# Reshaping a nanobody against a Roadblock/LC7 protein

Our target was a Roadblock/LC7 domain-containing protein from Hymenobacter.

Target sequence: MSAATSQPEKVIQLIKAELPGLRVVAAIDVASGKCLASYCRPRAPAAEWVAEHHATTVRQQQLALQAWPGRPEQLTDMLIPMRRHLHLLRVARKGEWFVYLAVKADELSLALAREVLRMAMKRAGC

Starting nanobody, numbered sequentially rather than by an antibody scheme: DVQLVESGGGLVQPGGSLRLSCAASESLFRLGSMAWYRQGPGEQRELVAVILIDGTAIYADSVKGRFTISRDNAKNMVYLLMSNLRPEDTAVYYCNRFLYGPWGQGTQVTVSS

Folding the sequences together gives this model.
């Protein structure tokens, strides 16, 4: 194993190992929208194709939170359940990148998907 | 030095109940979330339930309301109480520390009339 295994790569590998049926997972830089690490199964959409759209969503939500009255809060998760799919993302502690994943809604509950993502990032130190 | 043993599987009729047990080494169990997984015939392993060290339980939608995960930290045991079993619950059930390997042998649960 190279000493160059990054936090994004560690998270992707942990999630992939836990969810072998997972089709898409990506670590994405918030500012640039560049994909830092990803895994896609065959015939799944390439994470790079949608990464900028997800980064834009995160940036807009972070801006909205800056306008919220009261004590500052940081975005942690966005959970986007749909009829057939579940999309979710979690922002790394420093807010500079996030992990996005997509699963079919009948393959993994929202609560389990959220916990997989949370713990994988915690174990990778982010 | 990692050991875990699943037990309690068997043949049961639809609507029946079973209680699965997992004995884990202290080093695997200590300070960690534990989970049950299952793998049906020709299918990939799926996560069924997670129990955090503080006892908080999280379930797959397909088993919520029917299955209960619990833990006994003094004995390093994790349990899965399965009620109202259905034929689609037929699988080999595995216990492990959440987000960790390696895997044990599992215990077979078969639900058929």
């Amino acid at each position: 194993m190279s000493a160059a295994t990054s936090q994004p790569e560690k998270v992707i590998q942990l999630i992939k190992a836990e969810l072998p049926g997972l089709r898409v997972v990506a670590a994405i830089d918030v500012a640039s929208g560049k994909c830092l690490a990803s895994y896609c199964r065959p015939r799944a959409p390439a994470a790079e194709w949608v990464a900028e759209h997800h980064a834009t969503t995160v940036r807009q939500q972070q801006l909205a939170l800056q306008a919220w009255p009261g004590r500052p809060e940081q975005l942690t998760d966005m959970l986007i359940p749909m009829r057939r799919h579940l999309h979710l993302l979690r922002v790394a502690r420093k807010g500079e990148w996030f992990v996005y994943l997509a699963v079919k809604a009948d393959e993994l509950s929202l609560a389990l998907a959220r916990e997989v993502l949370r713990m994988a990032m915690k174990r990778a130190g982010c | 030095d990692v050991q875990l043993v699943e037990s309690g599987g068997g043949l049961v009729q639809p609507g029946g109940s079973l209680r699965l047990s997992c004995a884990a080494s202290e080093s695997l169990f200590r300070l960690g979330s534990m989970a049950w997984y299952r793998q049906g015939p020709g299918e990939q392993r799926e996560l069924v339930a997670v129990i955090l060290i503080d006892g908080t339980a999280i379930y797959a939608d397909s088993v919520k309301g029917r299955f209960t995960i619990s833990r006994d930290n003094a004995k390093n045991m994790v349990y899965l109480l399965m009620s109202n079993l259905r034929p689609e619950d037929t699988a080999v059930y595995y216990c492990n520390r959440f987000l960790y390997g390696p895997w044990g042998q599992g215990t077979q649960v078969t639900v058929s009339s």

Every structure and binding outcome here was predicted by computation, and none was measured.

## I58Y

We began with I58Y, in the binder's CDR2, and computed binding went down. The isoleucine had rested against A111, L112 and E115 on a target helix. With tyrosine, the complex could not be modelled reliably, so we can only infer that the ring was too bulky for that spot.

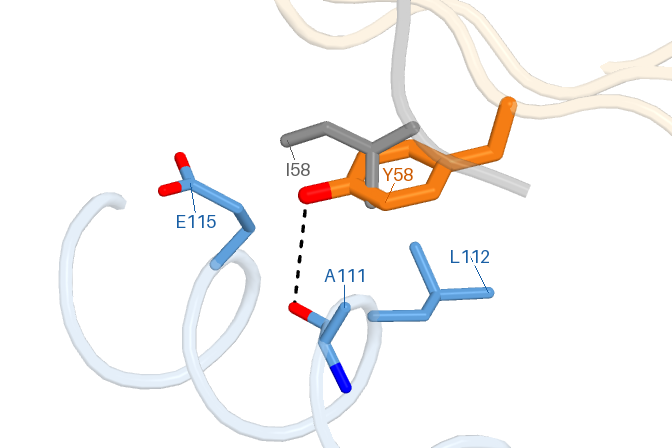
I58Y beside target A111, L112 and E115, with the old side chain gray, the new one orange and target residues blue. These views use one predicted model apiece and draw its polar contacts as dashes; only those that persist from model to model count as bonds in the text.

## S33K

The next candidate, S33K in CDR1, lowered computed binding. Serine had just grazed the target's M119, and the lysine version had no dependable placement. A long, positive side chain may have been unwelcome near the target's R118.

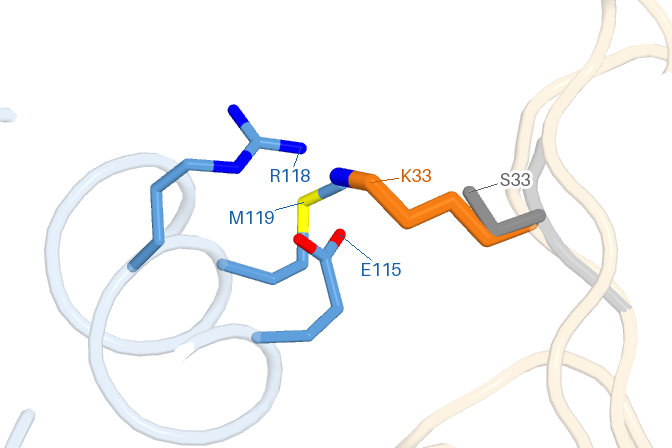
S33K laid onto the earlier design's pose, with target E115, R118 and M119.

## L99K

In CDR3, L99K sent computed binding down. Leucine had packed against target E18, M119 and A120, while its backbone hydrogen-bonded to R123. You might expect lysine to pair with E18, but no trustworthy complex emerged. Putting a charge against methionine and alanine probably cost too much.

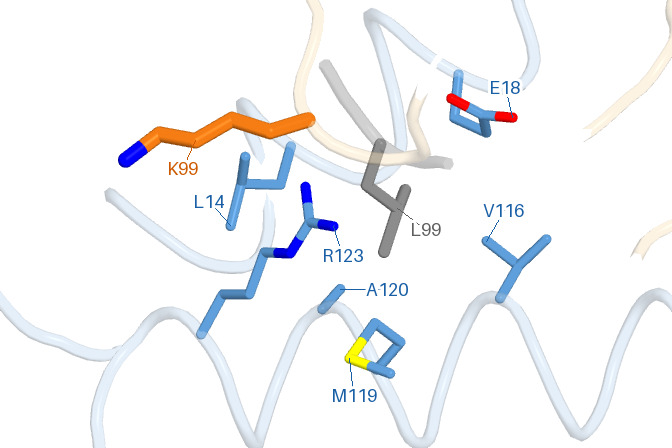
L99K laid onto the earlier design's pose, with target L14, E18, V116, M119, A120 and R123.

## L99M

At the same position, L99M sent computed binding up. Methionine kept leucine's contacts and also reached target L14 and V116, although the binder's F98 lost its packing against E18. A flexible, nonpolar chain seemed to fill this patch more fully. This candidate became our working design, the base for further substitutions.

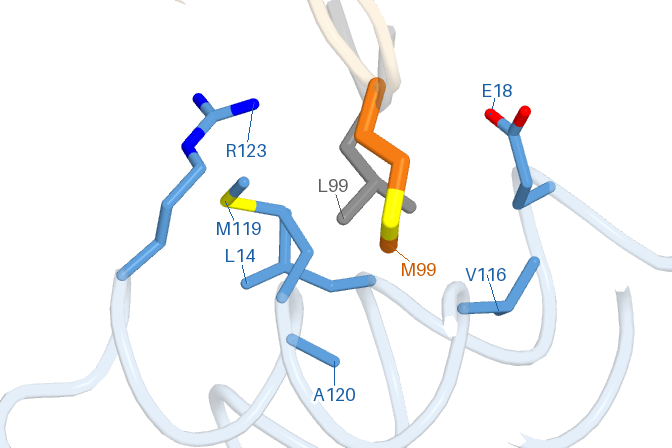
L99M among target L14, E18, V116, M119, A120 and R123.

## V50L

With V50L in CDR2, computed binding stayed about level. Valine had only brushed the target's L112, whereas leucine packed against both L112 and E115. Notice that added contact did not guarantee a gain. The working design kept valine.

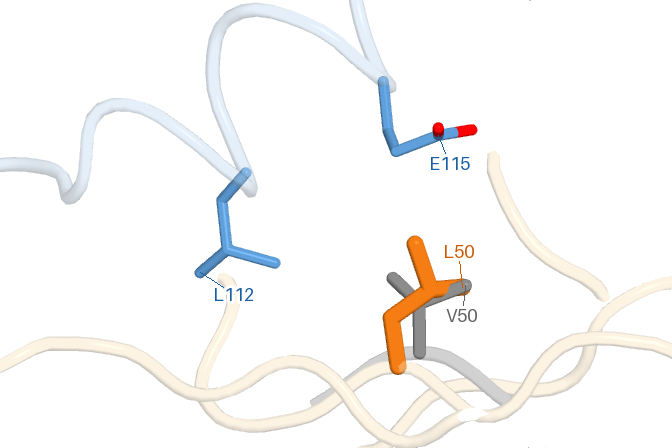
V50L beside target L112 and E115.

## Y100W

Back in CDR3, Y100W made computed binding fall sharply. Tyrosine had made only glancing contact with the target's R123, and the tryptophan candidate could not be placed with confidence. So faint a contact did not explain so large a loss.

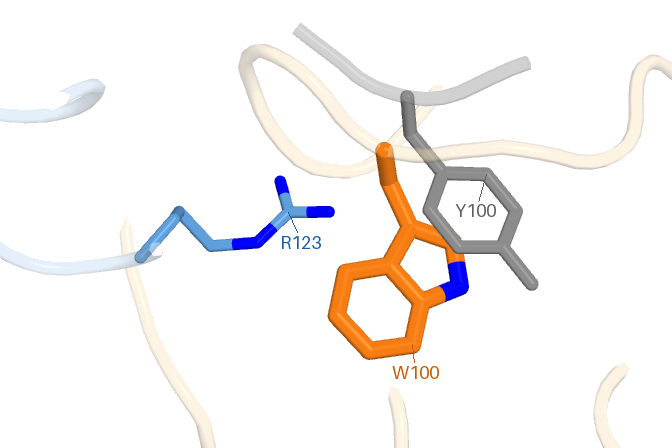
Y100W beside target R123.

## I58V

The substitution I58V brought computed binding down. Valine is one carbon smaller than isoleucine, so it may have covered target A111, L112 and E115 less well, though the model was too uncertain to show this. Isoleucine stayed.

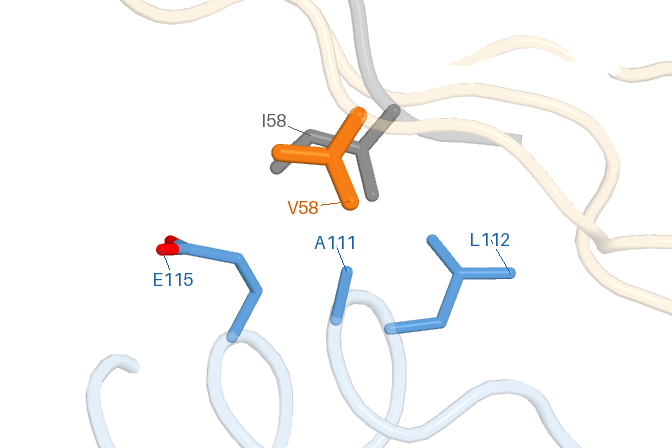
I58V with target A111, L112 and E115.

## Y100N

Y100N left computed binding essentially unchanged. Where tyrosine had skimmed the target's R123, asparagine skimmed L14, E18 and R123, without firm packing. The aromatic ring therefore looked dispensable, but the substitution was not carried forward.

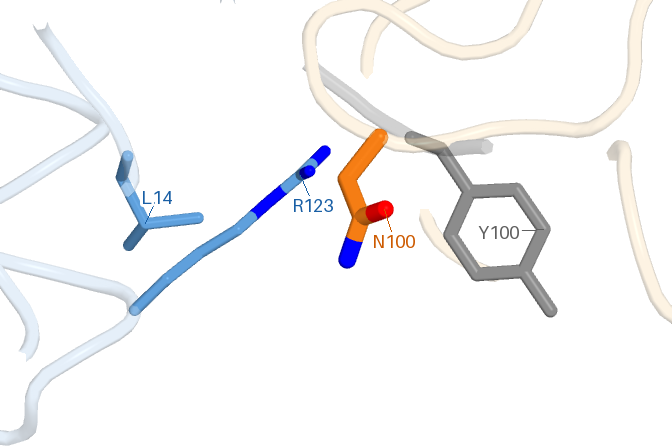
Y100N with target L14 and R123.

## F98G

Next came F98G in CDR3, and computed binding dropped steeply. Phenylalanine had lain across target E115, V116 and M119, and with glycine no convincing arrangement was found. Removing the side chain takes away packing surface and loosens the backbone, and either could have contributed.

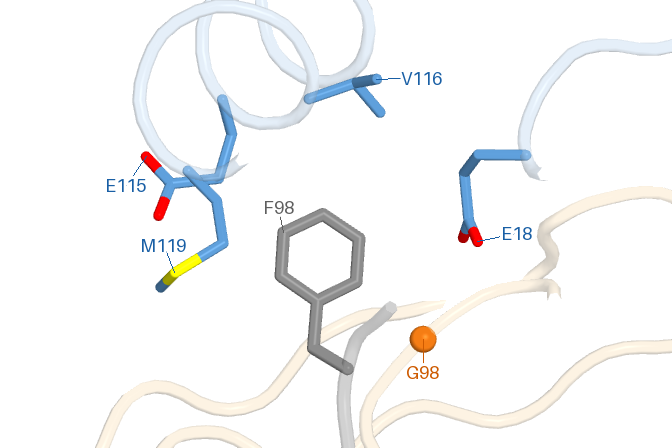
F98G laid onto the earlier design's pose, with target E18, E115, V116 and M119.

## Y59T

For Y59T in CDR2, computed binding went down. Y59 had hydrogen-bonded to the target's S109 through its backbone, which threonine could in principle also do. Yet the new complex was uncertain, and the contacts left the loss unexplained.

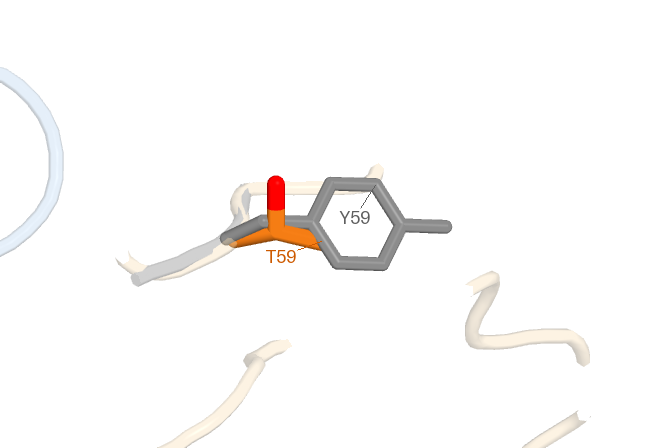
Y59T, with no target residue close enough to be drawn.

## Y100F

The Y100F candidate showed a large fall in computed binding. It removed only the hydroxyl from a residue that had scarcely met the target's R123, yet it gave no reliable pose. Taken with tryptophan and asparagine, this hinted that polarity mattered here, although the contacts did not show why.

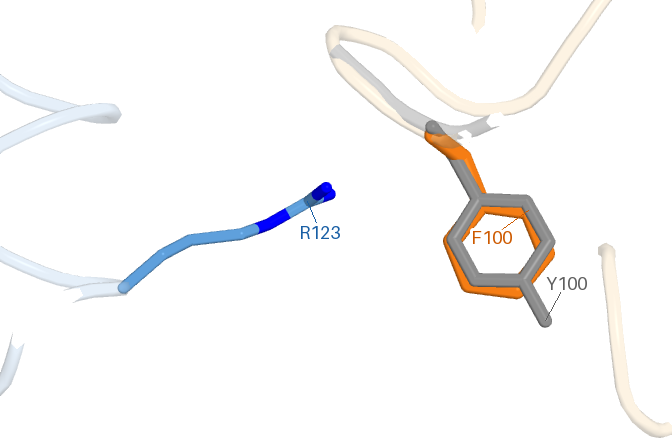
Y100F beside target R123.

## L52V

In CDR2, L52V drove computed binding far down. Leucine had been in marginal contact with the target's E115, and the valine candidate's position was unresolved. A shorter side chain that branches next to the backbone might have disturbed the loop, but the contact alone could not account for the drop.

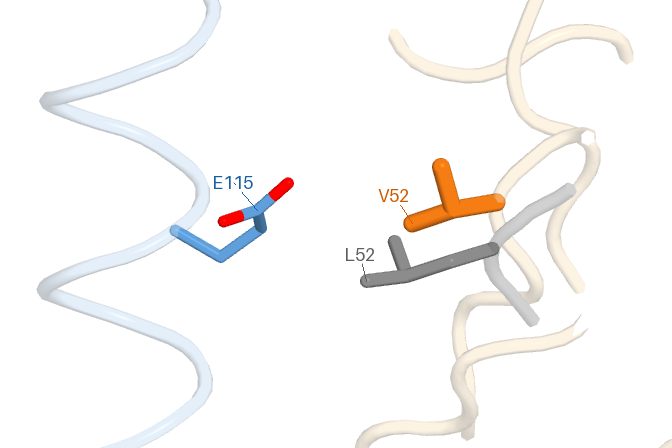
L52V beside target E115.

## Y100S

With Y100S, computed binding went up. Serine, like tyrosine, only brushed the target's R123, so its contacts offered no explanation. A preference for a small, polar residue would fit the series, since asparagine was tolerated while phenylalanine and tryptophan were heavily penalized. Y100S joined L99M in the working design.

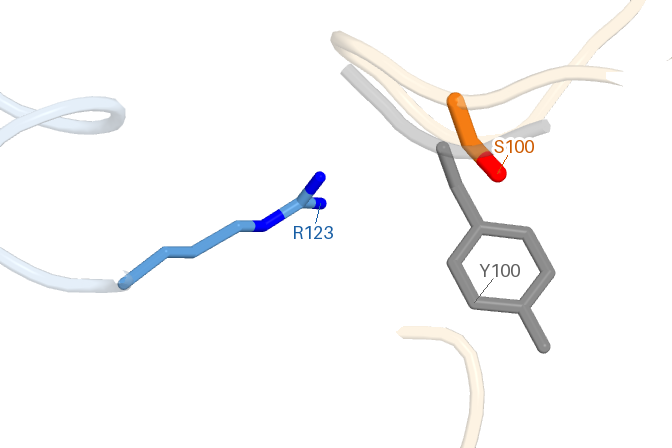
Y100S beside target R123.

## R97E

Reversing a CDR3 charge with R97E reduced computed binding. The binder's R97 had sat close to the target's R123, positive beside positive, so you might have expected glutamate to help. But E97 hardly reached R123 and formed no salt bridge.

The rest of the interface shifted too. Binder S33 gained a hydrogen bond to target E115, while binder L52 and F98 gained packing against E115 and E18 respectively. In exchange, binder Q44 lost its packing with P20, I58 lost its packing with E115, and Y59 lost its bond to S109. That trade was apparently unfavorable, and arginine stayed.

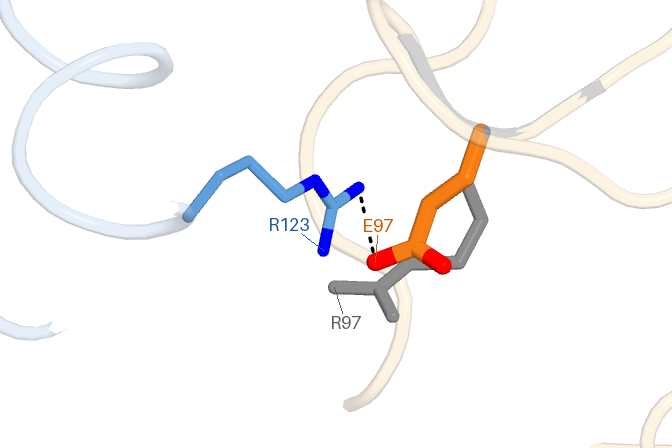
R97E beside target R123, with the old binder laid onto the new pose.

## M99I

M99I raised computed binding. Isoleucine retained the packing against target L14, E18, V116 and M119, along with the backbone hydrogen bond to R123. It gave up A120 and leaned on R123, as the binder's R97 now did too. Perhaps the stiffer, branched side chain steadied CDR3 while keeping the patch nonpolar. The working design took on I99.

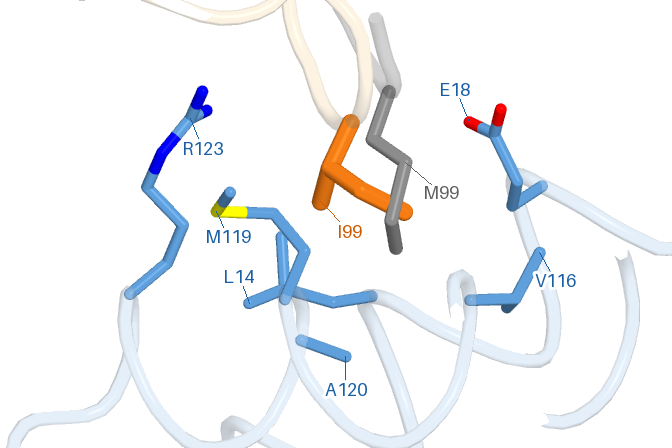
M99I among target L14, E18, V116, M119, A120 and R123.

## L52R and F98L

One candidate combined L52R with F98L, and computed binding rose. At position 52, leucine had only grazed target E115 and R118. Arginine packed against E115 and formed a salt bridge with it, despite the like charge of R118 nearby. At position 98, leucine preserved the packing against target E115, V116 and M119 and the backbone bond to R123, but lost E18.

Elsewhere, binder S33 gained a hydrogen bond to E115 and packing against M119, binder I99 exchanged V116 for A120, and binder D61 stopped packing against S109. The salt bridge was a tempting explanation, but neither substitution was tested alone, so neither could take the credit. Both entered the working design.

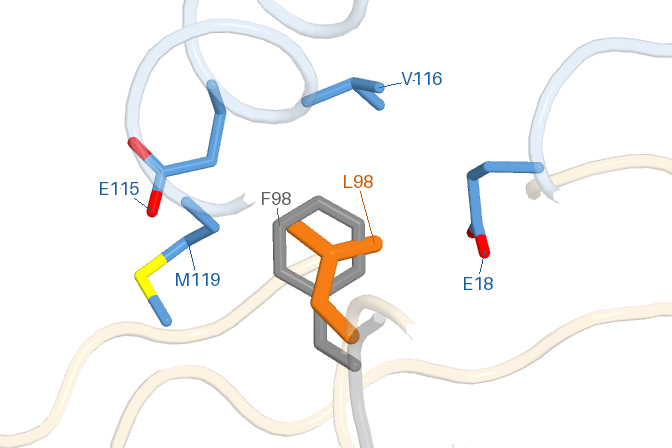
F98L with target E18, E115, V116 and M119.

## I99G

After I99G, computed binding plunged. Isoleucine had packed against target L14, E18, M119, A120 and R123, and the glycine candidate yielded no credible complex. Glycine could in principle still make the backbone bond to R123, so the missing side chain, or a floppier loop, was the likelier cause. We kept I99.

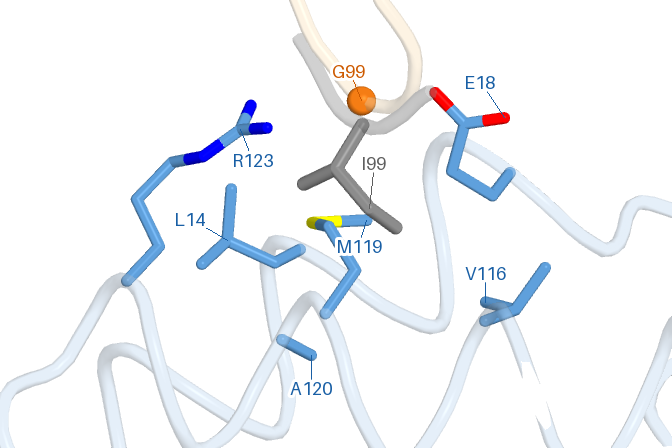
I99G among target L14, E18, V116, M119, A120 and R123.

## I58V and Y59F

Pairing I58V with Y59F held computed binding about steady. Valine still covered target A111 and L112 but no longer packed against E115, and phenylalanine maintained the backbone bond to S109. Recall that I58V alone had lowered predicted binding. Either Y59F or the intervening substitutions could have made the difference. The working design retained I58 and Y59.

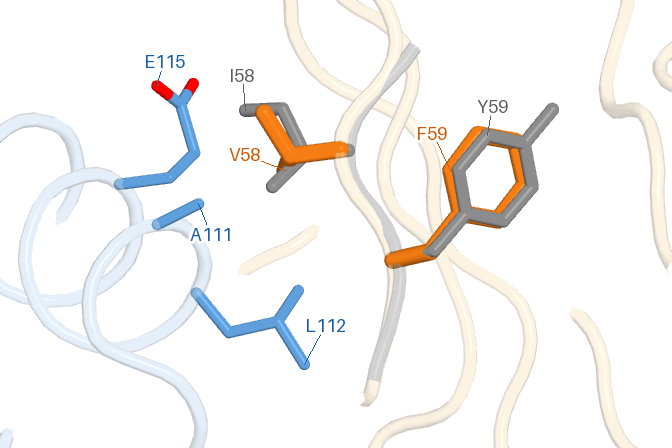
I58V and Y59F with target A111, L112 and E115.

## S33D

In CDR1, S33D moved computed binding up. Serine had been hydrogen-bonding to target E115 and packing against M119. Aspartate gave up that bond, packed against both residues and formed a salt bridge with the target's R118. The new pairing plausibly outweighed repulsion from E115, a reading that also fitted the earlier loss with positively charged lysine. S33D was kept.

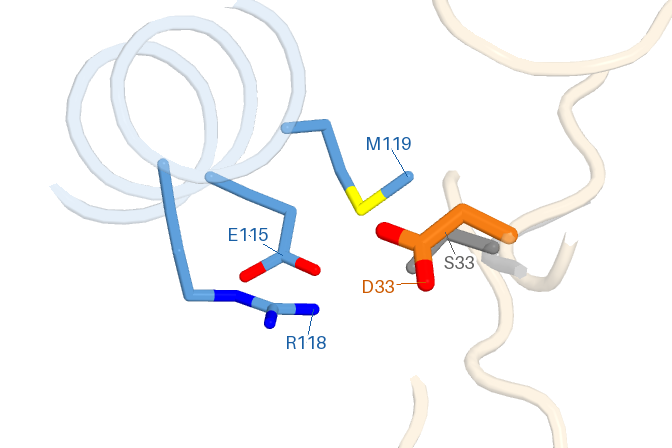
S33D with target E115, R118 and M119.

## S33D, L52R, F98L, L99I and Y100S together

The best design overall carried these five substitutions. Its computed binding was far above that of the starting nanobody, and its interface was predicted with confidence.

Final sequence: DVQLVESGGGLVQPGGSLRLSCAASESLFRLGDMAWYRQGPGEQRELVAVIRIDGTAIYADSVKGRFTISRDNAKNMVYLLMSNLRPEDTAVYYCNRLISGPWGQGTQVTVSS

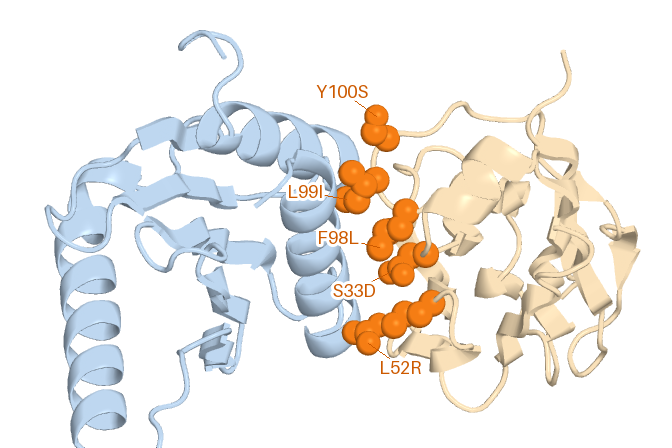
The whole final complex, with the target pale blue, the binder pale orange and side chains that differ from the start as orange spheres.

So what did this target want? The predictions favored nonpolar side chains against its helices. Binder L98 covered target E115, V116 and M119, while binder I99 spanned L14, E18, M119, A120 and R123. Binder L47, V50 and I58 gathered around the target's L112. Supporting contacts ran from binder Y37 to target E18 and from Q44 to P20, both untested by substitution, and from the backbone of Y59 to S109.

Around that packing, the predictions favored complementary charges: aspartate at binder position 33 facing target R118, and arginine at 52 facing E115, the latter tested only alongside F98L. They also preferred small, polar serine at 100, and arginine over glutamate at 97 despite the nearby target R123.

The choices to avoid, on these predictions, were glycine at binder position 98 or 99, phenylalanine or tryptophan at 100, and valine at 52. Less severely, they disfavored lysine at 33 or 99, threonine at 59, and either tyrosine or valine as a lone substitution at 58.